Side-chain swaps in a minibinder against a Nocardia DUF2505 protein

The target is a DUF2505 domain-containing protein from Nocardia.

Target sequence: MARRLDYSARYPLRTTAEVYAAMTNREHWDARIEELRKHSPNDIIGLDAGDDGITVELRHVLPRDTLPDMAQMVVHKDMVITRRETYGPFGPEVTGEYSAEIPGSPGTLGGTMRLFPTDTGCTLRISSHAQVHVPFFGRRLEQLMLVNLVDLFRIEAEVTKNWLDQRHPVG

Starting binder: MKEEKKKEMLEEAREMFEEYLEKVEEELREMRKKRRGEDVKAFIKRMARFMSLFVGVLAFSKLMKKIENQ

Predicted starting complex, target first:
Amino acid sequence: MARRLDYSARYPLRTTAEVYAAMTNREHWDARIEELRKHSPNDIIGLDAGDDGITVELRHVLPRDTLPDMAQMVVHKDMVITRRETYGPFGPEVTGEYSAEIPGSPGTLGGTMRLFPTDTGCTLRISSHAQVHVPFFGRRLEQLMLVNLVDLFRIEAEVTKNWLDQRHPVG
Amino acid sequence: MKEEKKKEMLEEAREMFEEYLEKVEEELREMRKKRRGEDVKAFIKRMARFMSLFVGVLAFSKLMKKIENQ
């Protein structure tokens, strides 16, 4: 049975339109990966935005020599993690999905997103799920991945908020 | 005999991965204790841990398959 975990990114004084517009903007996504690029290859593979919605694809490279010794016994090249996020068309509430993949991995990691207005701004709710198909450790690994994701999402939300504050000052 | 050796190797692989996971869990608990005041450098460490979990799953799966095929 898949593990699930929710996280809410709150954007005080921001409209859903402002947050959605950030998701269409390449400079916003560059800001999201700016620090990661200092340490390893990180790229925006694609960003497509239009009337049907938004699709962004990111690539993260983990050099082989940074892996634990156990992993190096069976992994013979740098690992690539592909992250994909989609958002539907803009509307009163926006829905979306994300996934993160390493080719050949025995599991899934992804979730759904809801962007909706609140009394004081808007919120992006992320409902994540993980399923890991390995003996002995599957449920434990699912929990570890989800807990670590919450912290990652919080930091990414802070980047988005700061990017918006710099470009669209309140007032 | 050969089957007994294979079972022993699989148990050793399981124990190695258990120890690895215990270390990762401890590191994540320590990172969460420092949550307040956390900066962008902590983001890099969390991303590295996240990617390591994916790689660990793949490596363990491949190692078990390799042992079973001996």
């Amino acid at each position: 049975m898949a593990r699930r975990l929710d996280y809410s990114a709150r954007y005080p004084l921001r409209t859903t339109a402002e947050v959605y517009a950030a998701m269409t903007n390449r400079e916003h996504w560059d800001a999201r990966i700016e620090e990661l690029r200092k340490h390893s290859p990180n790229d925006i593979i694609g960003l497509d935005a239009g009337d049907d919605g938004i699709t962004v694809e990111l690539r993260h490279v983990l050099p082989r020599d940074t892996l634990p010794d156990m992993a190096q016994m069976v992994v013979h090249k740098d690992m690539v993690i592909t992250r994909r996020e989609t958002y539907g068309p803009f509307g009163p509430e926006v829905t979306g999905e994300y996934s993160a993949e390493i080719p050949g991995s025995p599991g899934t990691l992804g979730g759904t997103m809801r962007l909706f207005p609140t009394d004081t701004g808007c919120t992006l709710r992320i409902s994540s799920h993980a399923q890991v198909h390995v003996p002995f450790f599957g449920r434990r690994l699912e929990q570890l991945m989800l807990v670590n994701l919450v912290d990652l999402f919080r930091i990414e939300a802070e980047v988005t908020k700061n990017w918006l504050d710099q470009r669209h000052p309140v007032g | 005999m050969k089957e007994e050796k294979k079972k022993e190797m699989l148990e050793e692989a399981r124990e190695m991965f258990e120890e690895y996971l215990e270390k990762v869990e401890e590191e994540l608990r320590e990172m969460r204790k420092k949550r307040r005041g956390e900066d962008v450098k902590a983001f890099i460490k969390r991303m590295a841990r996240f990617m390591s979990l994916f790689v660990g799953v793949l490596a363990f799966s491949k190692l078990m398959k390799k042992i079973e095929n001996q």

All structures and binding effects here are computed estimates that have not been tested experimentally.

Trial 1 swaps E18Y and L53I into the starting binder, our first parent sequence. E18 touches target F137 and forms a salt bridge with target R140, while L53 rests on target L144 and M145. Relative to the parent, the pair makes the predicted interaction weaker. The variant has no reliable placement, so its contacts are unknown. Losing the salt bridge could matter, as could putting a beta-branched residue in a helix.

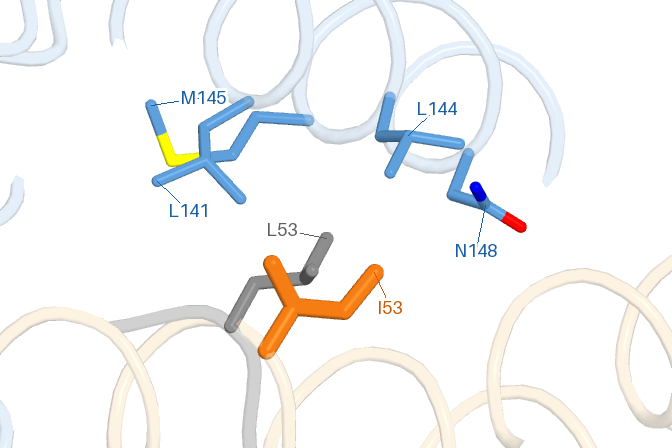
L53I near target L141, L144, M145 and N148, with the old side chain gray, the new one orange and target residues blue. In every panel, a dashed line is a polar contact in that particular model; the text goes by what most predictions agree on, which may be fewer bonds.

Trial 2 combines F17A and L53F. F17 lies against target M70, F137 and L141, and L53 against target L144 and M145. According to the prediction, these swaps make the binder worse at holding the target. Again the binding mode is uncertain. Alanine would leave a gap in a hydrophobic patch, though the bulkier F53 might also fit badly.

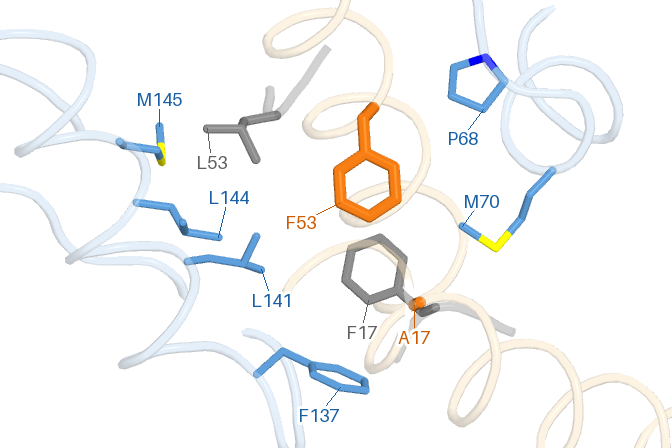
L53F and F17A overlaid on the earlier design's pose, near target M70, F137, L141, L144 and M145.

Trial 3 makes R35K and I44M. The binder's R35 sits in a loop near the similarly charged target R154, and I44 touches target E35, L36 and H39. Honestly, the modeled mutant looks like a wash. K35 has no lasting target contact and M44 keeps isoleucine's partners, so probably too little changes to matter. The parent stays.

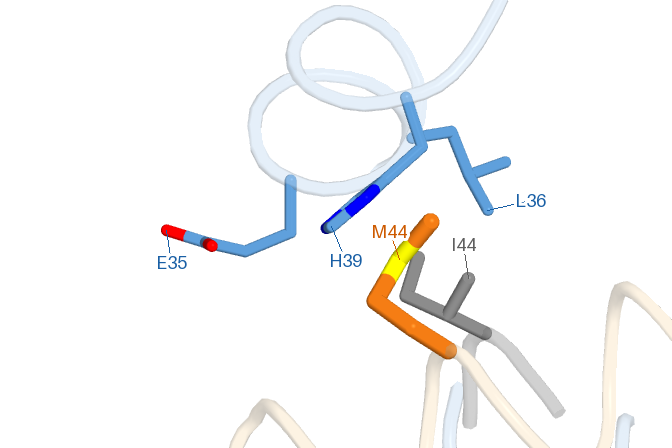
I44M beside target E35, L36 and H39.

Trial 4 tries R46H and K62F. R46 forms a salt bridge with target D151 but is also close to the positive target R154, while K62 touches target V74. The predicted interaction is neither stronger nor weaker, so neither swap is kept. H46 touches target D151 and I155, and F62 reaches target V74 and V75. Extra packing and reduced repulsion may offset the lost salt bridge.

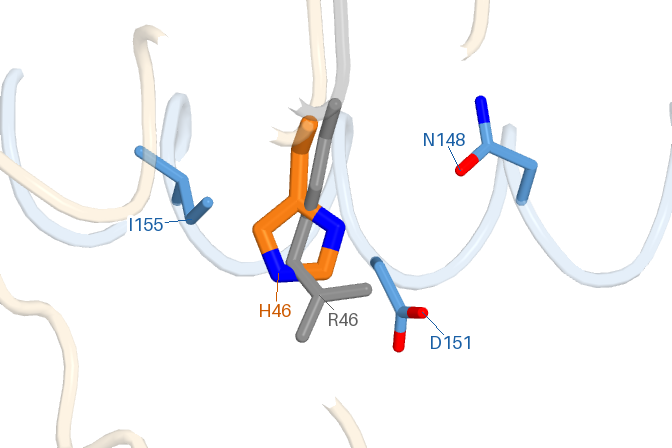
R46H with target N148, D151 and I155.

Trial 5 pairs V40R with F50L. V40 touches target E35, and F50 sits among target L109, M145, N148 and L149. The prediction has this binder holding the target better, and it becomes the parent sequence. R40 adds a salt bridge to target E35, while L50 contacts target M145 and L152. Elsewhere, binder M16 gains target M73 and binder F54 gains target I81. The charge pairing may help, and the smaller leucine may let the helix settle differently.

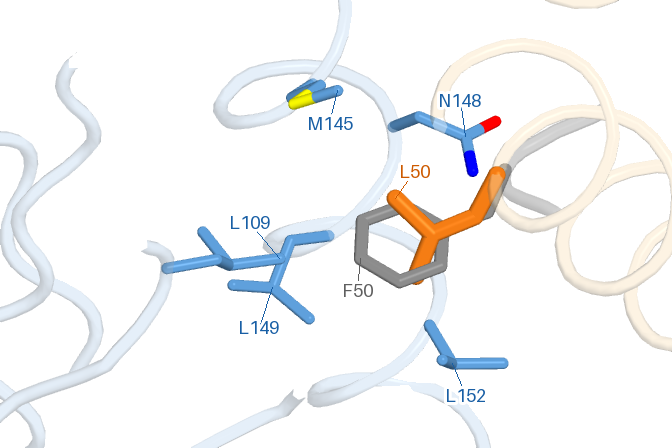
F50L among target L109, M145, N148, L149 and L152.

Trial 6 introduces A59R and K62L. In the new parent, A59 only grazes target V74 and V75, and K62 grazes target V74. This mutant looks like a step backward in the model, which cannot place it with confidence. Since position 62 already took phenylalanine without a net penalty, I suspect the long, charged R59 crowds those valines.

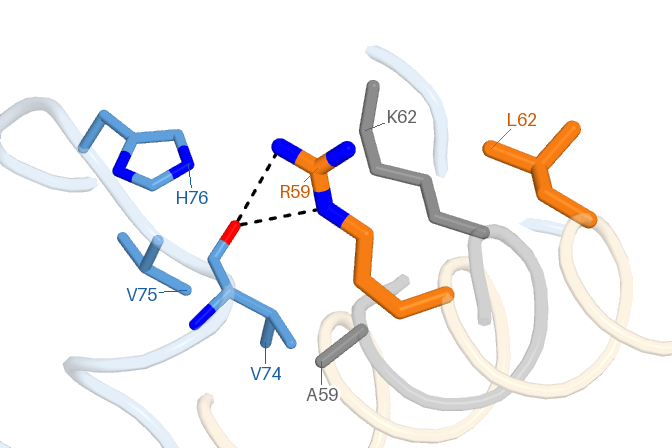
A59R and K62L near target V74, V75 and H76.

Trial 7 makes E25A and S61F. E25 forms a salt bridge with target R140 and touches target L144, while S61 lies against target P106. Relative to the parent sequence, the swaps weaken the predicted interaction. No dependable bound arrangement emerges. Alanine cannot pair with the arginine, and phenylalanine may be too large beside the proline, so either could be responsible.

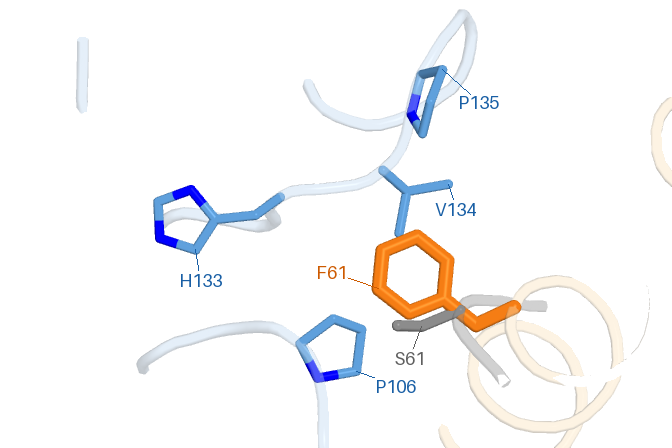
S61F near target P106, H133, V134 and P135.

Trial 8 combines R36E and F60E. The binder's R36 is a loop residue without a consistent target contact, and F60 nestles against target V134 and F137. According to the prediction, the binder becomes far worse at holding the target, and its position is unresolved. F60E seems the likelier cause, since it puts a charge where a ring covered hydrophobic surface, but the charge reversal at 36 could contribute.

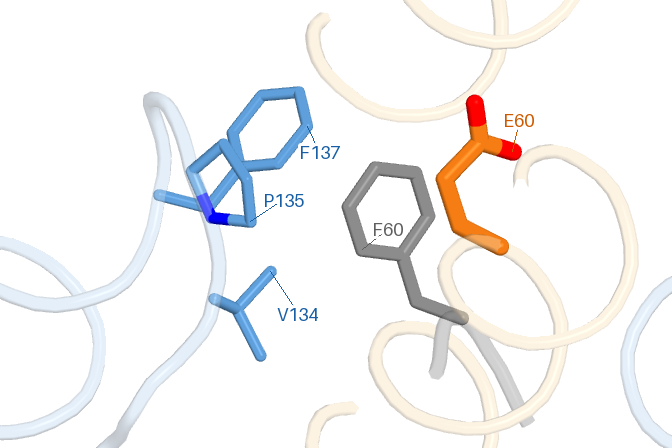
F60E with target V134, P135 and F137.

Trial 9 tries Y20L and A48K. Y20 rests on target P68 and M70, while A48 makes no persistent contact. Honestly, the mutant's predicted binding looks like a step backward. Without a trustworthy complex, the reason is a guess. Aromatic rings stack well on proline, and leucine may be a poor substitute, though K48 could also interfere.

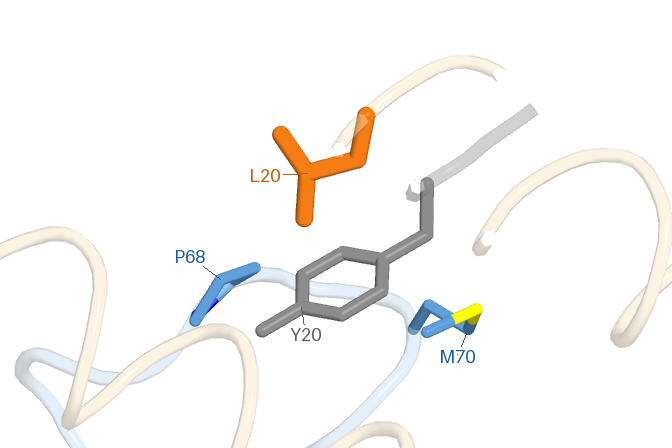
Y20L overlaid on the earlier design's pose, beside target P68 and M70.

Trial 10 makes Y20F and L58F. Y20 contacts target P68 and M70, and L58 contacts target M79. The pair makes the predicted interaction stronger, and both swaps carry forward. F20 keeps tyrosine's partners, suggesting the hydroxyl is dispensable. F58 spans target V75, M79, I102 and S105, plausibly filling space that leucine left open. Binder F54 also picks up target E101, while binder R32 loses its salt bridge to target D151.

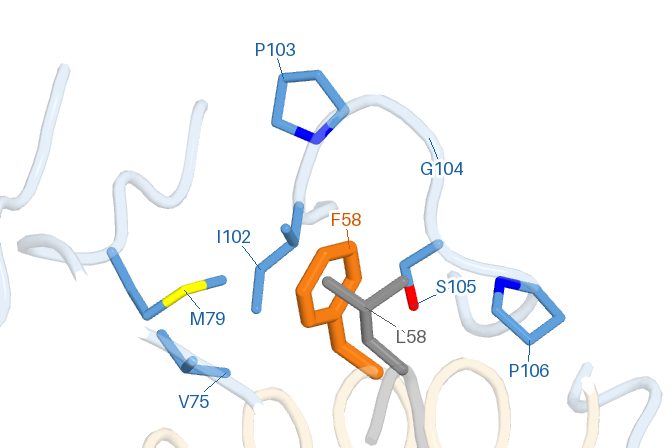
L58F near target V75, M79, I102 and S105.

Trial 11 pairs L28N with I44L. L28 brushes target L144 and N148, and I44 sits against target E35, L36 and H39. The model has this binder holding the target less well. N28 makes a hydrogen bond to target N148 and L44 keeps the same partners, so the contacts don't explain the drop. Perhaps asparagine, a poor helix former, unsettles the binder's first helix.

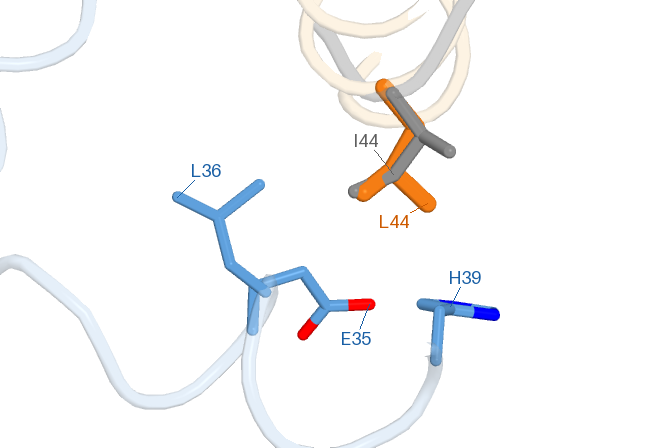
I44L beside target E35, L36 and H39.

Trial 12 makes F54Y and returns position 58 to leucine with F58L. F54 is surrounded by target I81, A100, E101, I102, L109 and M145, while F58 touches target V75, M79, I102 and S105. In the prediction, the mutant looks like a step backward. Y54 hydrogen-bonds to the backbone of target A100 but keeps packing only with I102 and M145. L58 reaches just target M79 and G104, and binder L50 loses target L109 and L152. The hydrogen bond apparently cannot repay so much lost packing.

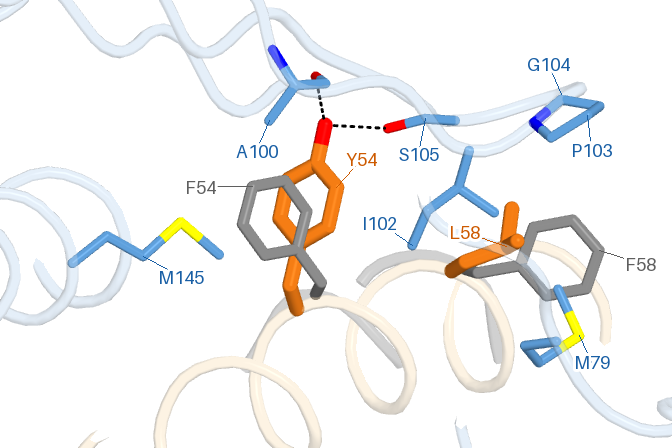
F54Y and F58L near target M79, A100, I102, G104 and M145.

Trial 13 combines R14K and R49V. R14 lies along target F136 and F137, and R49 makes only glancing contact with target N148. Relative to the parent sequence, these swaps make the predicted interaction much stronger, so this is the new parent. K14 touches the same phenylalanines, and V49 sits against target N148. Binder L10 gains target F136 and binder F60 gains target P135, while binder E18 loses target F137. Trimming the arginines may allow closer seating, but these modest changes don't fully explain so large a gain.

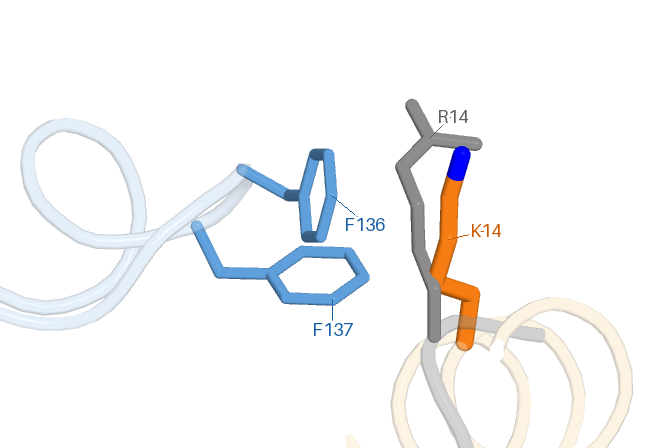
R14K beside target F136 and F137.

Trial 14 tries M51Q and S52N. M51 touches target L62 and I81, and S52 scarcely reaches target P68. According to the prediction, the binder gets better at holding the target, and both swaps are kept. Q51 retains methionine's partners, while N52 now rests against target P68. Asparagine's extra reach may help, though the contacts show no reason why glutamine should suit its hydrophobic neighbors.

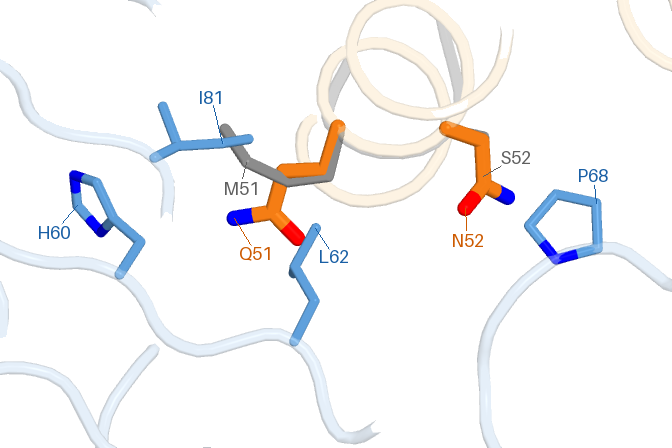
M51Q and S52N with target H60, L62, P68 and I81.

Trial 15 makes K14N and F43L. In this parent, K14 touches target F136, and F43 contacts target L36, L152, I155 and E156. Honestly, the modeled mutant looks like a wash, so the parent stands. N14 reaches target F136 and F137, whereas L43 keeps only target L36 and I155. Binder R36 moves against the like-charged target R154, binder A59 loses target M70, and binder F60 and M64 lose target P135. Why these losses cost so little is unclear.

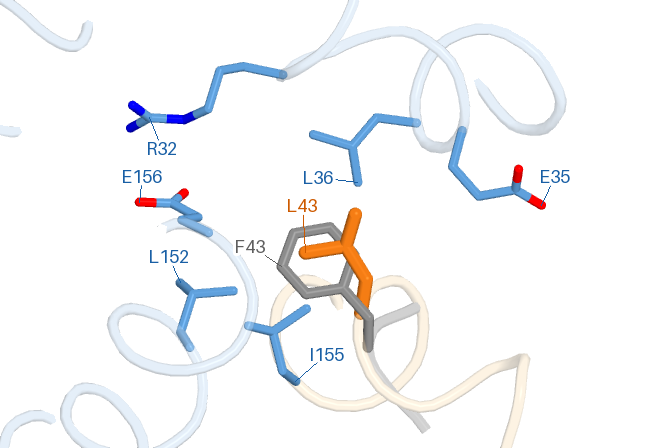
F43L near target L36, L152, I155 and E156.

Trial 16 pairs E18Y with E25K. Both glutamates form salt bridges with target R140, and E25 also touches target L144. The swaps leave the predicted interaction weaker. Y18 only skims target F137, K25 puts a positive charge near target R140, and binder L21 loses contact with that arginine. Trading attraction for repulsion is the likely problem, consistent with the earlier setbacks whenever either glutamate was replaced.

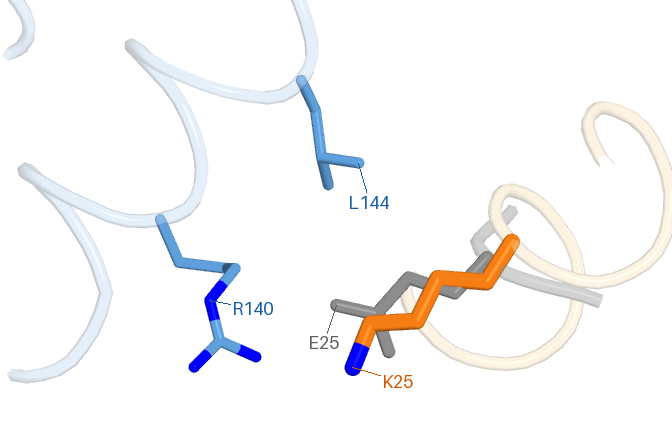
E25K near target R140 and L144.

Trial 17 introduces K14I and S61D. K14 contacts target F136, and S61 contacts target P106. The binder is predicted to be no better or worse at holding the target, and neither swap is kept. I14 touches target F136 and F137, while D61 stays against target P106. Position 14 seems tolerant, and aspartate may be small enough for 61.

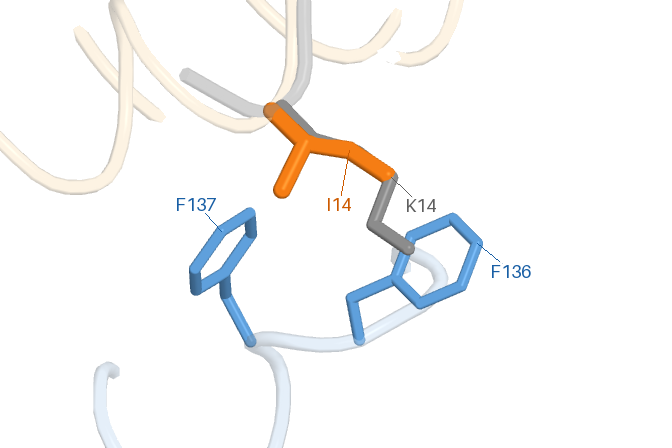
K14I beside target F136 and F137.

Trial 18 combines F20M and L63Y. F20 lies on target P68 and M70, and L63 touches target V74. The computed result looks like a step backward. M20 loses target P68, while Y63 touches target M70 and V74 and hydrogen-bonds to the M70 backbone. Binder M16 loses target M73, binder A59 loses target M70, and binder K62 loses its hydrogen bond to the target V74 backbone. The missing ring at 20 may matter, or tyrosine may displace its neighbors.

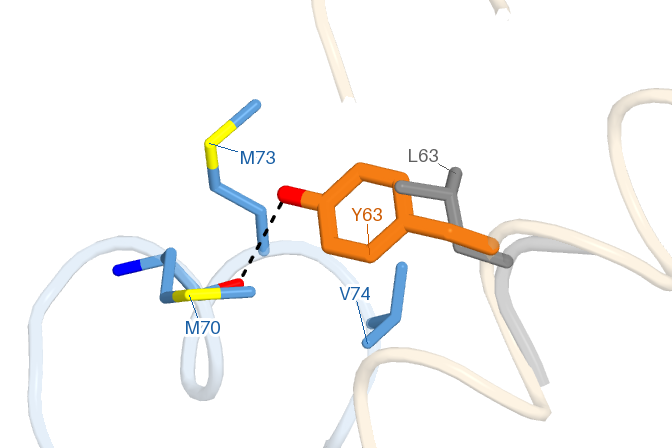
L63Y with target M70, M73 and V74.

The best design overall comes from trial 14 and carries R14K, Y20F, V40R, R49V, F50L, M51Q, S52N and L58F. It has a confidently modeled interface and is predicted to bind far better than the starting binder.

Final binder: MKEEKKKEMLEEAKEMFEEFLEKVEEELREMRKKRRGEDRKAFIKRMAVLQNLFVGVFAFSKLMKKIENQ

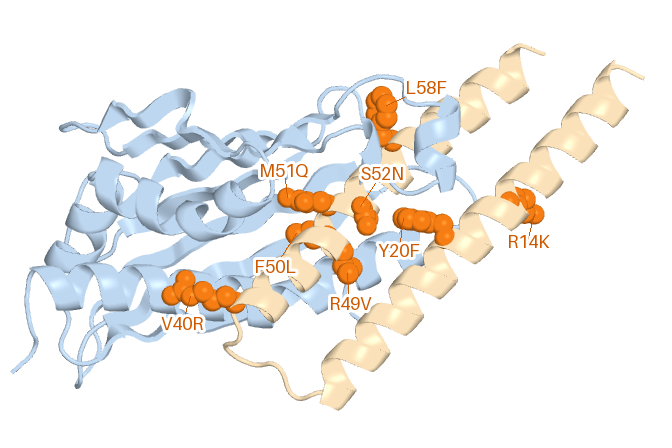
The final complex, with the target pale blue, the binder pale orange and side chains that differ from the start as orange spheres.

So what does this target want? With the caveat that every swap came with a partner, the predictions favor a largely hydrophobic face on the binder's second helix. F54 and F58 fill the region around target M79, I81 and I102, while F60 covers target V134, P135 and F137. Binder M47, L50 and L53 provide aliphatic packing along target L144, M145 and L152. On the first helix, they favor F17 against target M70, F137 and L141, and an aromatic ring at 20 against target P68.

Around that core, the predictions favor complementary charges, with binder E18 and E25 facing target R140, and binder R40 facing target E35. They also favor V49 and N52 as part of their respective pairs, while position 14 accepts varied side chains. The things to avoid appear to be a charge at 60, a positive residue facing target R140, bulky replacements at 59 or 61, and new hydrogen bonds bought at the expense of hydrophobic packing.